A tryptophan on the face of a helix, one turn from a phenylalanine and flanked by arginines, marked the site on this target, a four helix bundle protein from a Gemmatimonadota bacterium. The binder was a nanobody. All structures and outcomes here were computed, and none was measured at the bench.

Target sequence: MHAWRECHELALGVYKVTKTFPSDERYGLTSQLRRAAFSSAVNIVEGSSRKGRKEFRRFLDISLSSLTEVGYALRFAKEAGLLEDDVWRDLNDRQNRARFLTWQLYRALGGGGGPPPTSTNPRPPSTIS

Starting nanobody: QVQLVESGGGLVQPGGSLRLSCVDSRSISDLLFMNWYRQAPGKERELVAALLESGITLYADSVKGRFTISRDNAKNTVYLQMRDLKPEDTAVYYCNLVTDEEIRGGPWGQGTQVTVSS

Modelled complex:
Amino acid sequence: MHAWRECHELALGVYKVTKTFPSDERYGLTSQLRRAAFSSAVNIVEGSSRKGRKEFRRFLDISLSSLTEVGYALRFAKEAGLLEDDVWRDLNDRQNRARFLTWQLYRALGGGGGPPPTSTNPRPPSTIS
Amino acid sequence: QVQLVESGGGLVQPGGSLRLSCVDSRSISDLLFMNWYRQAPGKERELVAALLESGITLYADSVKGRFTISRDNAKNTVYLQMRDLKPEDTAVYYCNLVTDEEIRGGPWGQGTQVTVSS
Repeated sequence: MHAWRECHELALGVYKVTKTFPSDERYGLTSQLRRAAFSSAVNIVEGSSRKGRKEFRRFLDISLSSLTEVGYALRFAKEAGLLEDDVWRDLNDRQNRARFLTWQLYRALGGGGGPPPTSTNPRPPSTIS
Repeated sequence: QVQLVESGGGLVQPGGSLRLSCVDSRSISDLLFMNWYRQAPGKERELVAALLESGITLYADSVKGRFTISRDNAKNTVYLQMRDLKPEDTAVYYCNLVTDEEIRGGPWGQGTQVTVSS
């Protein structure tokens, strides 16, 4: 499973769910969630088209920051009464998966204090048990 | 200085079981990801299992149904329970614990060797 695919599915889920938000959130939480979730996917795509691992990692770092923002905004929306618990849990789980896969890709492209990557084309886990 | 210690490896016969442990000297109540990786000689490092902040677990296809990742917060310990071990599970196993403050990366331990042979 690709990190961008999970970010893409998160962005679609956010878009769908935020359609039910009150209209006075149009420029508040609705806008913030949609922008951050979309940004998480777009930055992976943009980074993958760039030259070299350092530039790709720079975009992945932006994607990770966007995913952290989504996580907070989802929790805020739940606590503000804008999301039912089951809907929040589904989106939160997807955000967690997307963040993990994006982080895994980020680590695979660099020497972040662990064993060196052994692959020139790192691949996130393709399965969920 | 952070110290990450893997333990529990050893030599087992096919079909056997082992439980790996990963201990961090710090209190780790705010972990984002708790991961186990493995690397066989001459092979690429691969993710074996992950436990995410939300409680979701992820497993490699090759270990699905045989391995279980878990944590014990009281002991600052993350476990990998391995059952029905196969020769292809032979590798050095590494844990990696990630927090908000270290999301870009933290140190790896030295790993623990698991050898499955008859």

Residues were numbered sequentially along each chain, without an antibody scheme. In the starting model, binder F33 in CDR1 lay against target R99, F100 and W103. CDR2 covered the target helix from D93 to F100, while CDR3 met W103 and reached across to D61. Each round made substitutions in the binder, starting from the best design so far and judged against it.

Round 1, F33P+S54L+Y59F+R104P, scored far below the start. The variant had no reliable placement on the target. It gave up the central aromatic ring, the serine hydrogen bond to target D93 and the salt bridge to target D61, and the prolines may also have strained their loops.

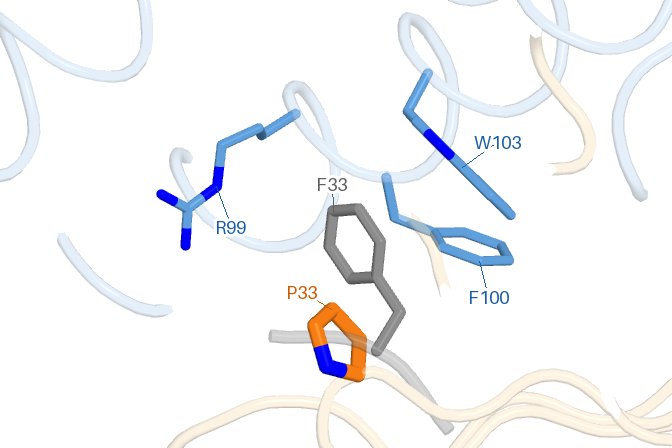
F33P overlaid on the earlier pose, with the old side chain gray, the new one orange and target R99, F100 and W103 blue. Each close-up shows one of several predicted models, with close polar atoms joined by dashes; the description keeps to bonds found in a majority of the models.

In round 2, N35Y+T57S+Y59V+R104K was strongly disfavored by the calculation. Binder N35 had sat against target F100 and W103, where tyrosine may have been too bulky. Lysine kept the charge of R104 but lacked its flat guanidinium group. With no dependable complex to inspect, these explanations remained guesses.

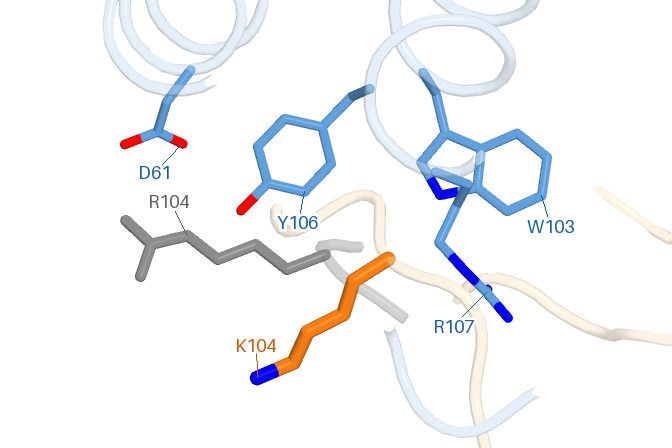
R104K on the earlier pose, with target D61, W103, Y106 and R107.

Round 3 tried S54I+I103T, and predicted binding was much weaker. The model could not settle on a pose. A hydrocarbon replaced the hydroxyl near target D93, while a smaller polar residue replaced the isoleucine against target R99, plausibly a mismatch in both places.

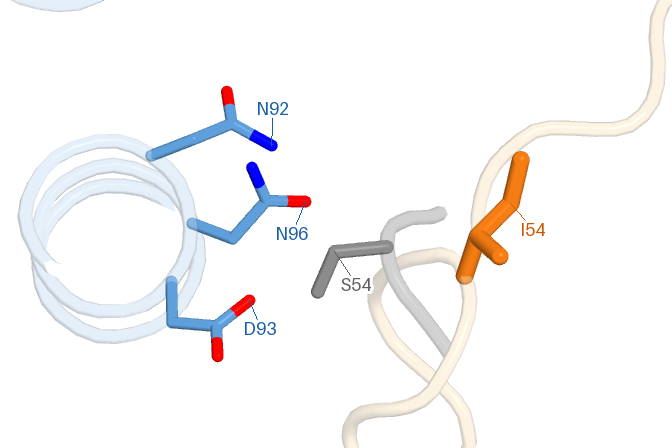
S54I on the earlier pose, beside target N92, D93 and N96.

S54D+Y59E+I103P, in round 4, came out far behind in the prediction. No trustworthy arrangement emerged. Aspartate may have repelled target D93, and proline, which has no backbone NH, may have disturbed the main-chain hydrogen bond between binder position 103 and target W103.

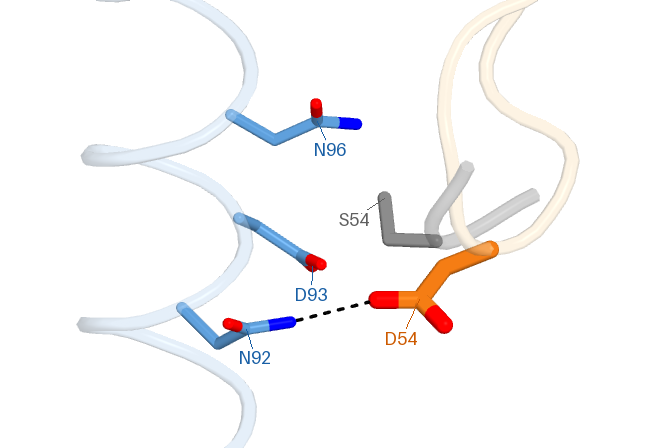
S54D near target N92, D93 and N96.

Round 5 combined F33L+N35D+T57L+P107L and scored far below the start. Only binder F33 and N35 had made steady contact, both with target F100 and W103. Removing a ring and placing a charge beside those aromatics could explain why the docking became uncertain.

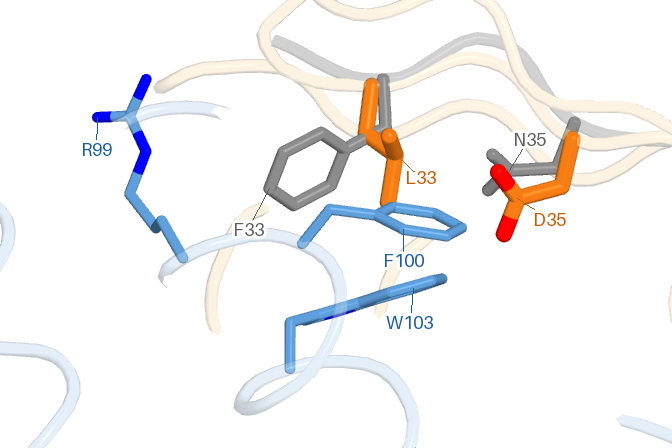
F33L+N35D on the earlier pose, with target R99, F100 and W103.

With E53R+S54G in round 6, predicted binding fell sharply. Binder E53 had formed a salt bridge with target R99, so arginine probably turned attraction into repulsion, while glycine removed the neighboring hydroxyl. The new contacts could not be read reliably.

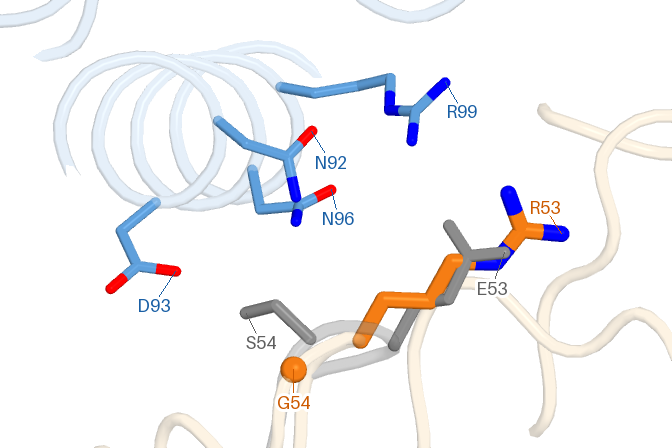
E53R+S54G beside target N92, D93, N96 and R99.

Round 7, T57Y+Y59N, was heavily disfavored by the calculation. Neither binder position had touched the target steadily, yet the complex lost its definition. The contacts did not explain this result.

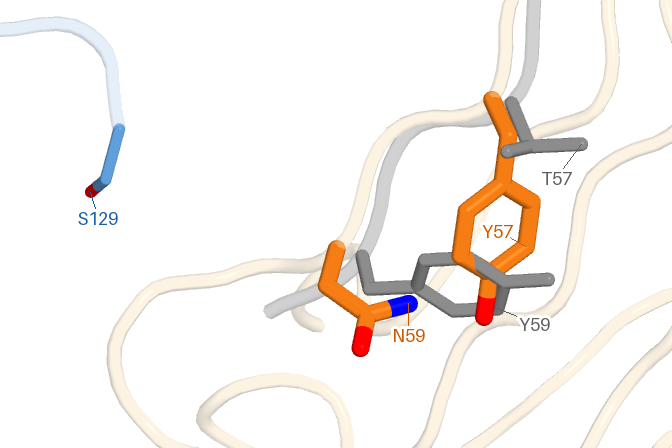
T57Y+Y59N, shown with target S129.

In round 8, S54G+N96K finished far behind in the prediction. Binder N96 had rested on target W103, and a lysine there may have brought positive charge too near target R107. The loss of binder S54 was another suspect, and no clear pose separated the two.

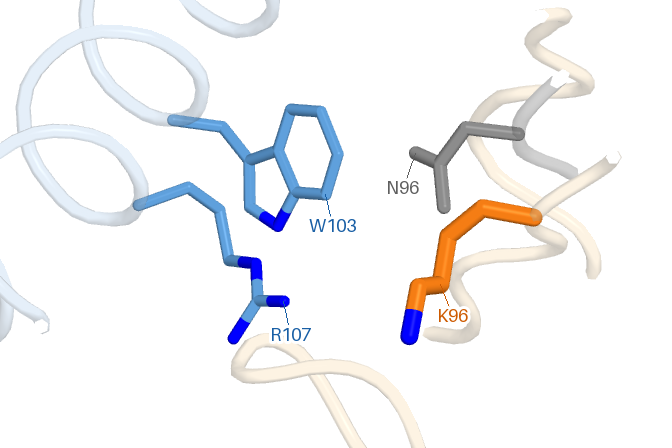
Binder N96K with target W103 and R107.

Round 9 tried L31Y+E53S+D100E, and predicted binding was stronger. Binder position 53 traded its salt bridge with target R99 for a hydrogen bond to target N96. Meanwhile binder E100, one methylene longer than an aspartate that had made no steady contact, took over the pairing with R99. Binder S54 exchanged its hydrogen bond to target D93 for one to target N96, binder N96 left target W103, and position 31 stayed off the interface. The gain plausibly came from engaging the target's asparagine while keeping its arginine paired. All three substitutions were carried forward.

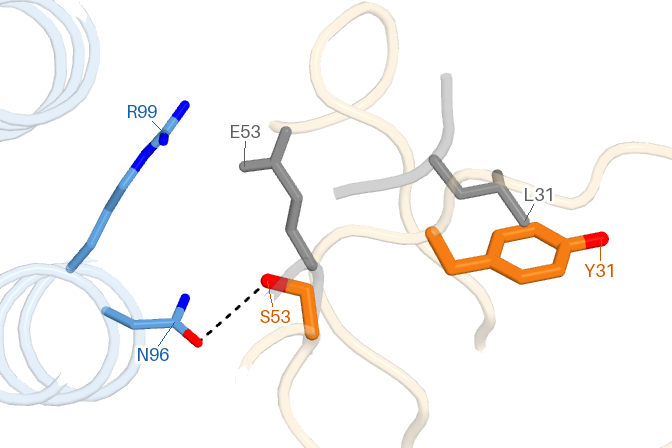
E53S+L31Y with target N96 and R99.

Round 10, L52F+S54T+I103Y, scored far below the new best design so far. Binder L52 had fitted against target N96 and F100, S54 against N96, and I103 against W103. Every replacement was larger, so crowding may have prevented a well-defined complex.

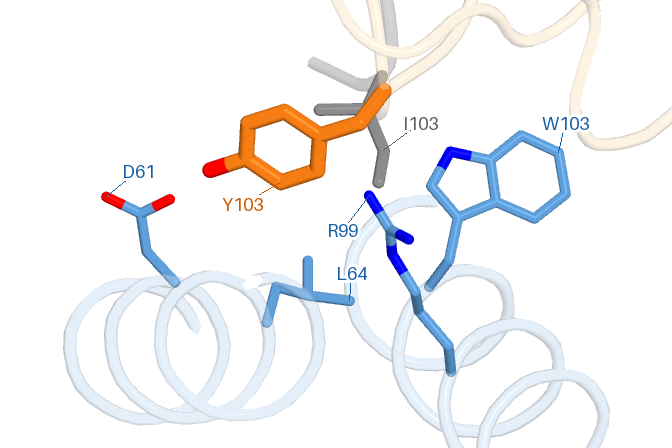
I103Y on the earlier pose, among target D61, L64, R99 and W103.

F33M+N35S+A50L gave much weaker predicted binding in round 11. The binder's placement was unresolved. Its small A50 had lain against target F100, perhaps leaving no room for leucine, and the other substitutions altered the surface facing target W103.

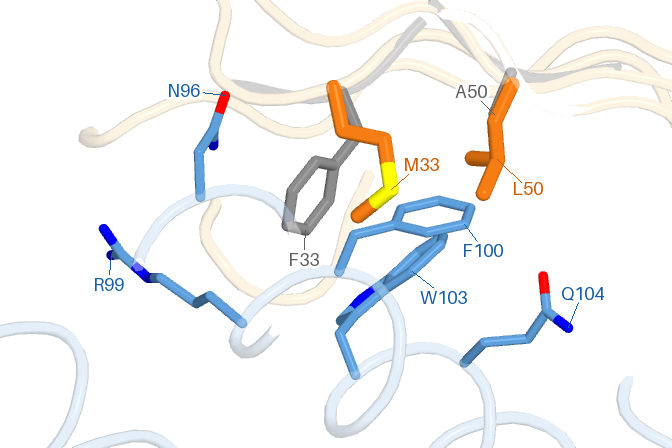
F33M+A50L on the earlier pose, with target N96, R99, F100, W103 and Q104.

In round 12, F33L+N35G+I56N+I103R came out far behind in the prediction. Binder F33, N35 and I103 had all bordered target W103, and I56 had touched target D93 and R97. No credible pose remained, possibly because the tryptophan lost cover and a positive charge arrived near target R99.

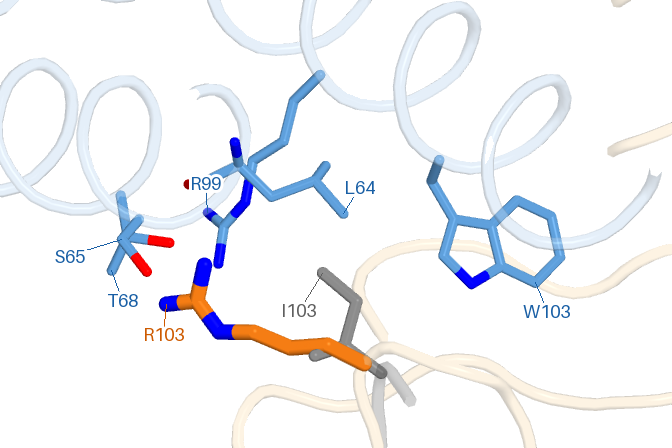
I103R on the earlier pose, among target L64, S65, T68, R99 and W103.

Round 13 paired L58E+V98I and was strongly disfavored by the calculation. Binder L58 had leaned on target F100, and V98 on target W103. Adding charge beside one ring and bulk beside the other may have upset the fit, but the modelled complex was too uncertain to tell.

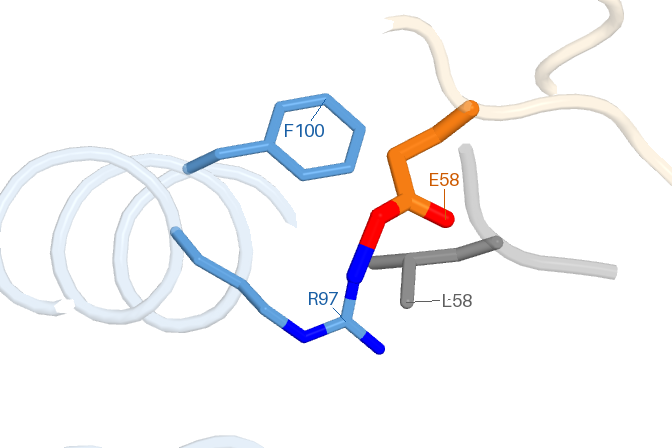
L58E beside target R97 and F100.

L32G+N35M+R104S, in round 14, scored far below the best design so far. Glycine removed the side chain against target R99, and methionine added bulk at target W103. Serine was unlikely to replace an arginine that had salt-bridged target D61, hydrogen-bonded to S65 and lain against Y106. The model found no convincing alternative fit.

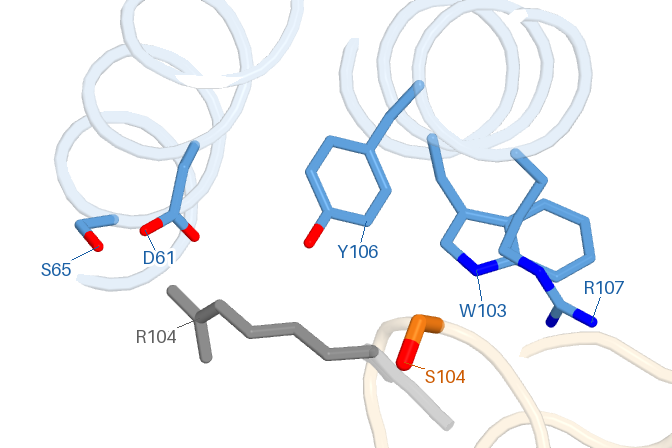
R104S on the earlier pose, with target D61, S65, W103, Y106 and R107.

Round 15 made V98I+I103L, and predicted binding was weaker. Both new side chains still met target W103, and position 103 kept its backbone hydrogen bond. The pose shifted, however: binder N96 gained a hydrogen bond to target R107, while binder R45 lost its packing against target P115. Even conservative substitutions could evidently move the whole interface.

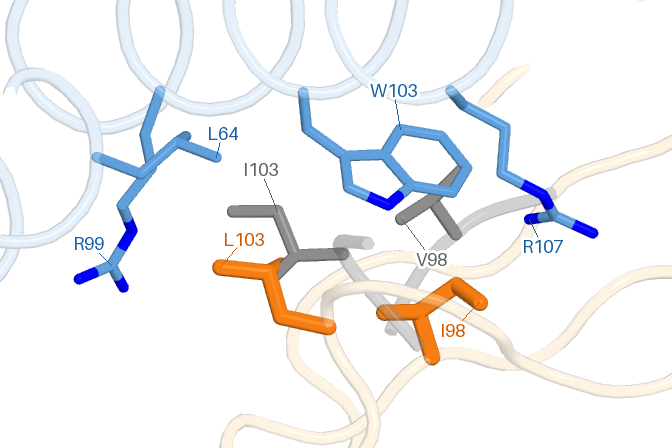
V98I+I103L with target L64, R99, W103 and R107.

Round 16, I56G+V98I+E101A+I103L, came out ahead in the prediction. Binder I98 and L103 again met target W103, glycine gave up the contacts of I56 with target D93 and R97, and position 101 had no steady contact before or after. As the pose shifted, binder S53 gained a backbone hydrogen bond to target N96, binder S54 settled against target D93, and binder N96 bonded to target R107. Only I56G+E101A distinguished this variant from round 15, so that pair made the difference, perhaps by letting CDR2 sit closer. All four substitutions were kept.

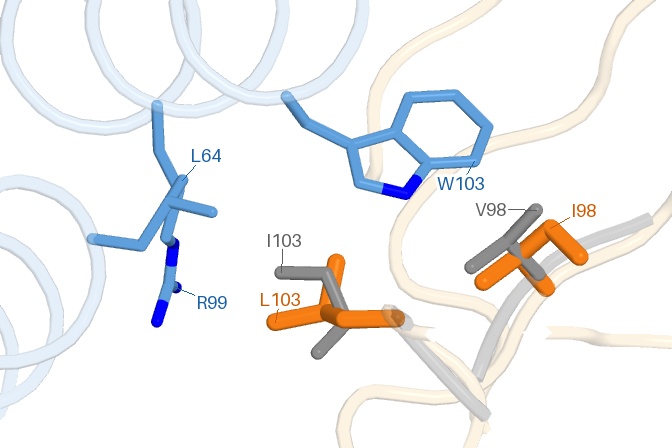
V98I+I103L with target L64, R99 and W103.

In round 17, F33M+L52Y+I98V+R104S was heavily disfavored by the calculation. It removed the central ring and the salt bridge to target D61, trimmed a side chain at target W103, and enlarged one lying against target N96, R97 and F100. Any of these might have left the binder without a definite position.

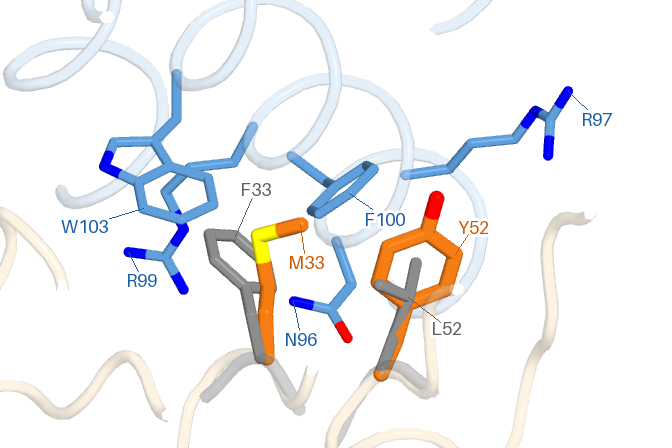
F33M+L52Y on the earlier pose, with target N96, R97, R99, F100 and W103.

Round 18, D30N+L58E, scored above the best design so far. Binder E58 kept the contact that leucine had made with target F100 and added a salt bridge to target R97, as suited a side chain with a hydrocarbon stem and a charged tip. The pose moved, binder R104 gained a hydrogen bond to the backbone of target D61, and position 30 remained off the interface. Both substitutions were retained. L58E had been part of a large loss in round 13, so its value apparently depended on the surrounding sequence, although D30N may also have contributed.

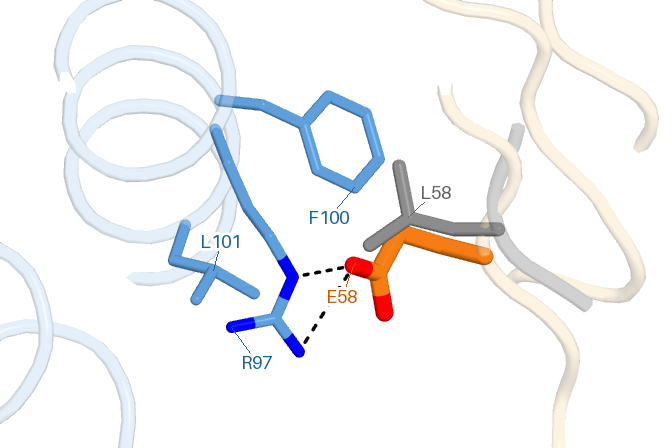
L58E with target R97, F100 and L101.

The round 18 design was the best overall and scored far above the start, carrying D30N+L31Y+E53S+I56G+L58E+V98I+D100E+E101A+I103L. Its interface was confidently predicted and included the framework: binder Y37 hydrogen-bonded to target Q104 and R107, binder W108 met target R107, G114 and P115, and binder Q110 lay along target R123 to P125.

Final sequence: QVQLVESGGGLVQPGGSLRLSCVDSRSISNYLFMNWYRQAPGKERELVAALLSSGGTEYADSVKGRFTISRDNAKNTVYLQMRDLKPEDTAVYYCNLITEAELRGGPWGQGTQVTVSS

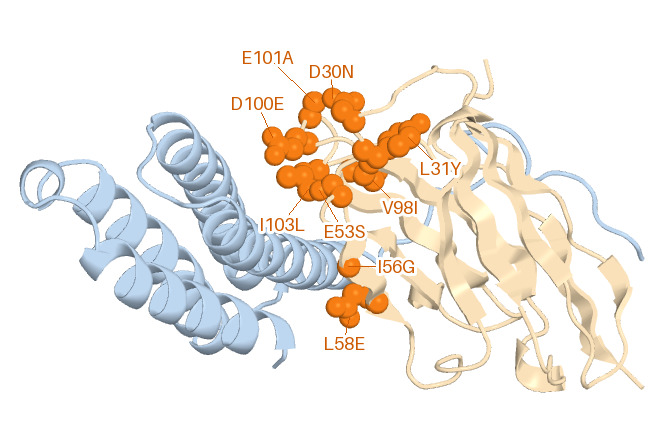
The whole final complex, with the target pale blue, the binder pale orange and side chains that differ from the start as orange spheres.

The predictions favored a close, mostly hydrophobic fit around target F100 and W103. On the binder, that meant an aromatic F33, a small A50, a neutral N35 and aliphatic side chains at 47, 52, 98 and 103. Around this core they favored matched polar partners: serines at binder 53 and 54 for target N96, glutamates at 58 and 100 for target R97 and R99, and arginine at 104 for target D61. Glycine at binder 56 accompanied a gain, so not every starting contact needed preserving.

The calculation disfavored every variant that replaced binder F33, N35, S54 or R104, although none of these was changed alone. It also argued against prolines in the contacting loops, extra bulk at binder 50 and 52, and new positive charges facing the target's arginines.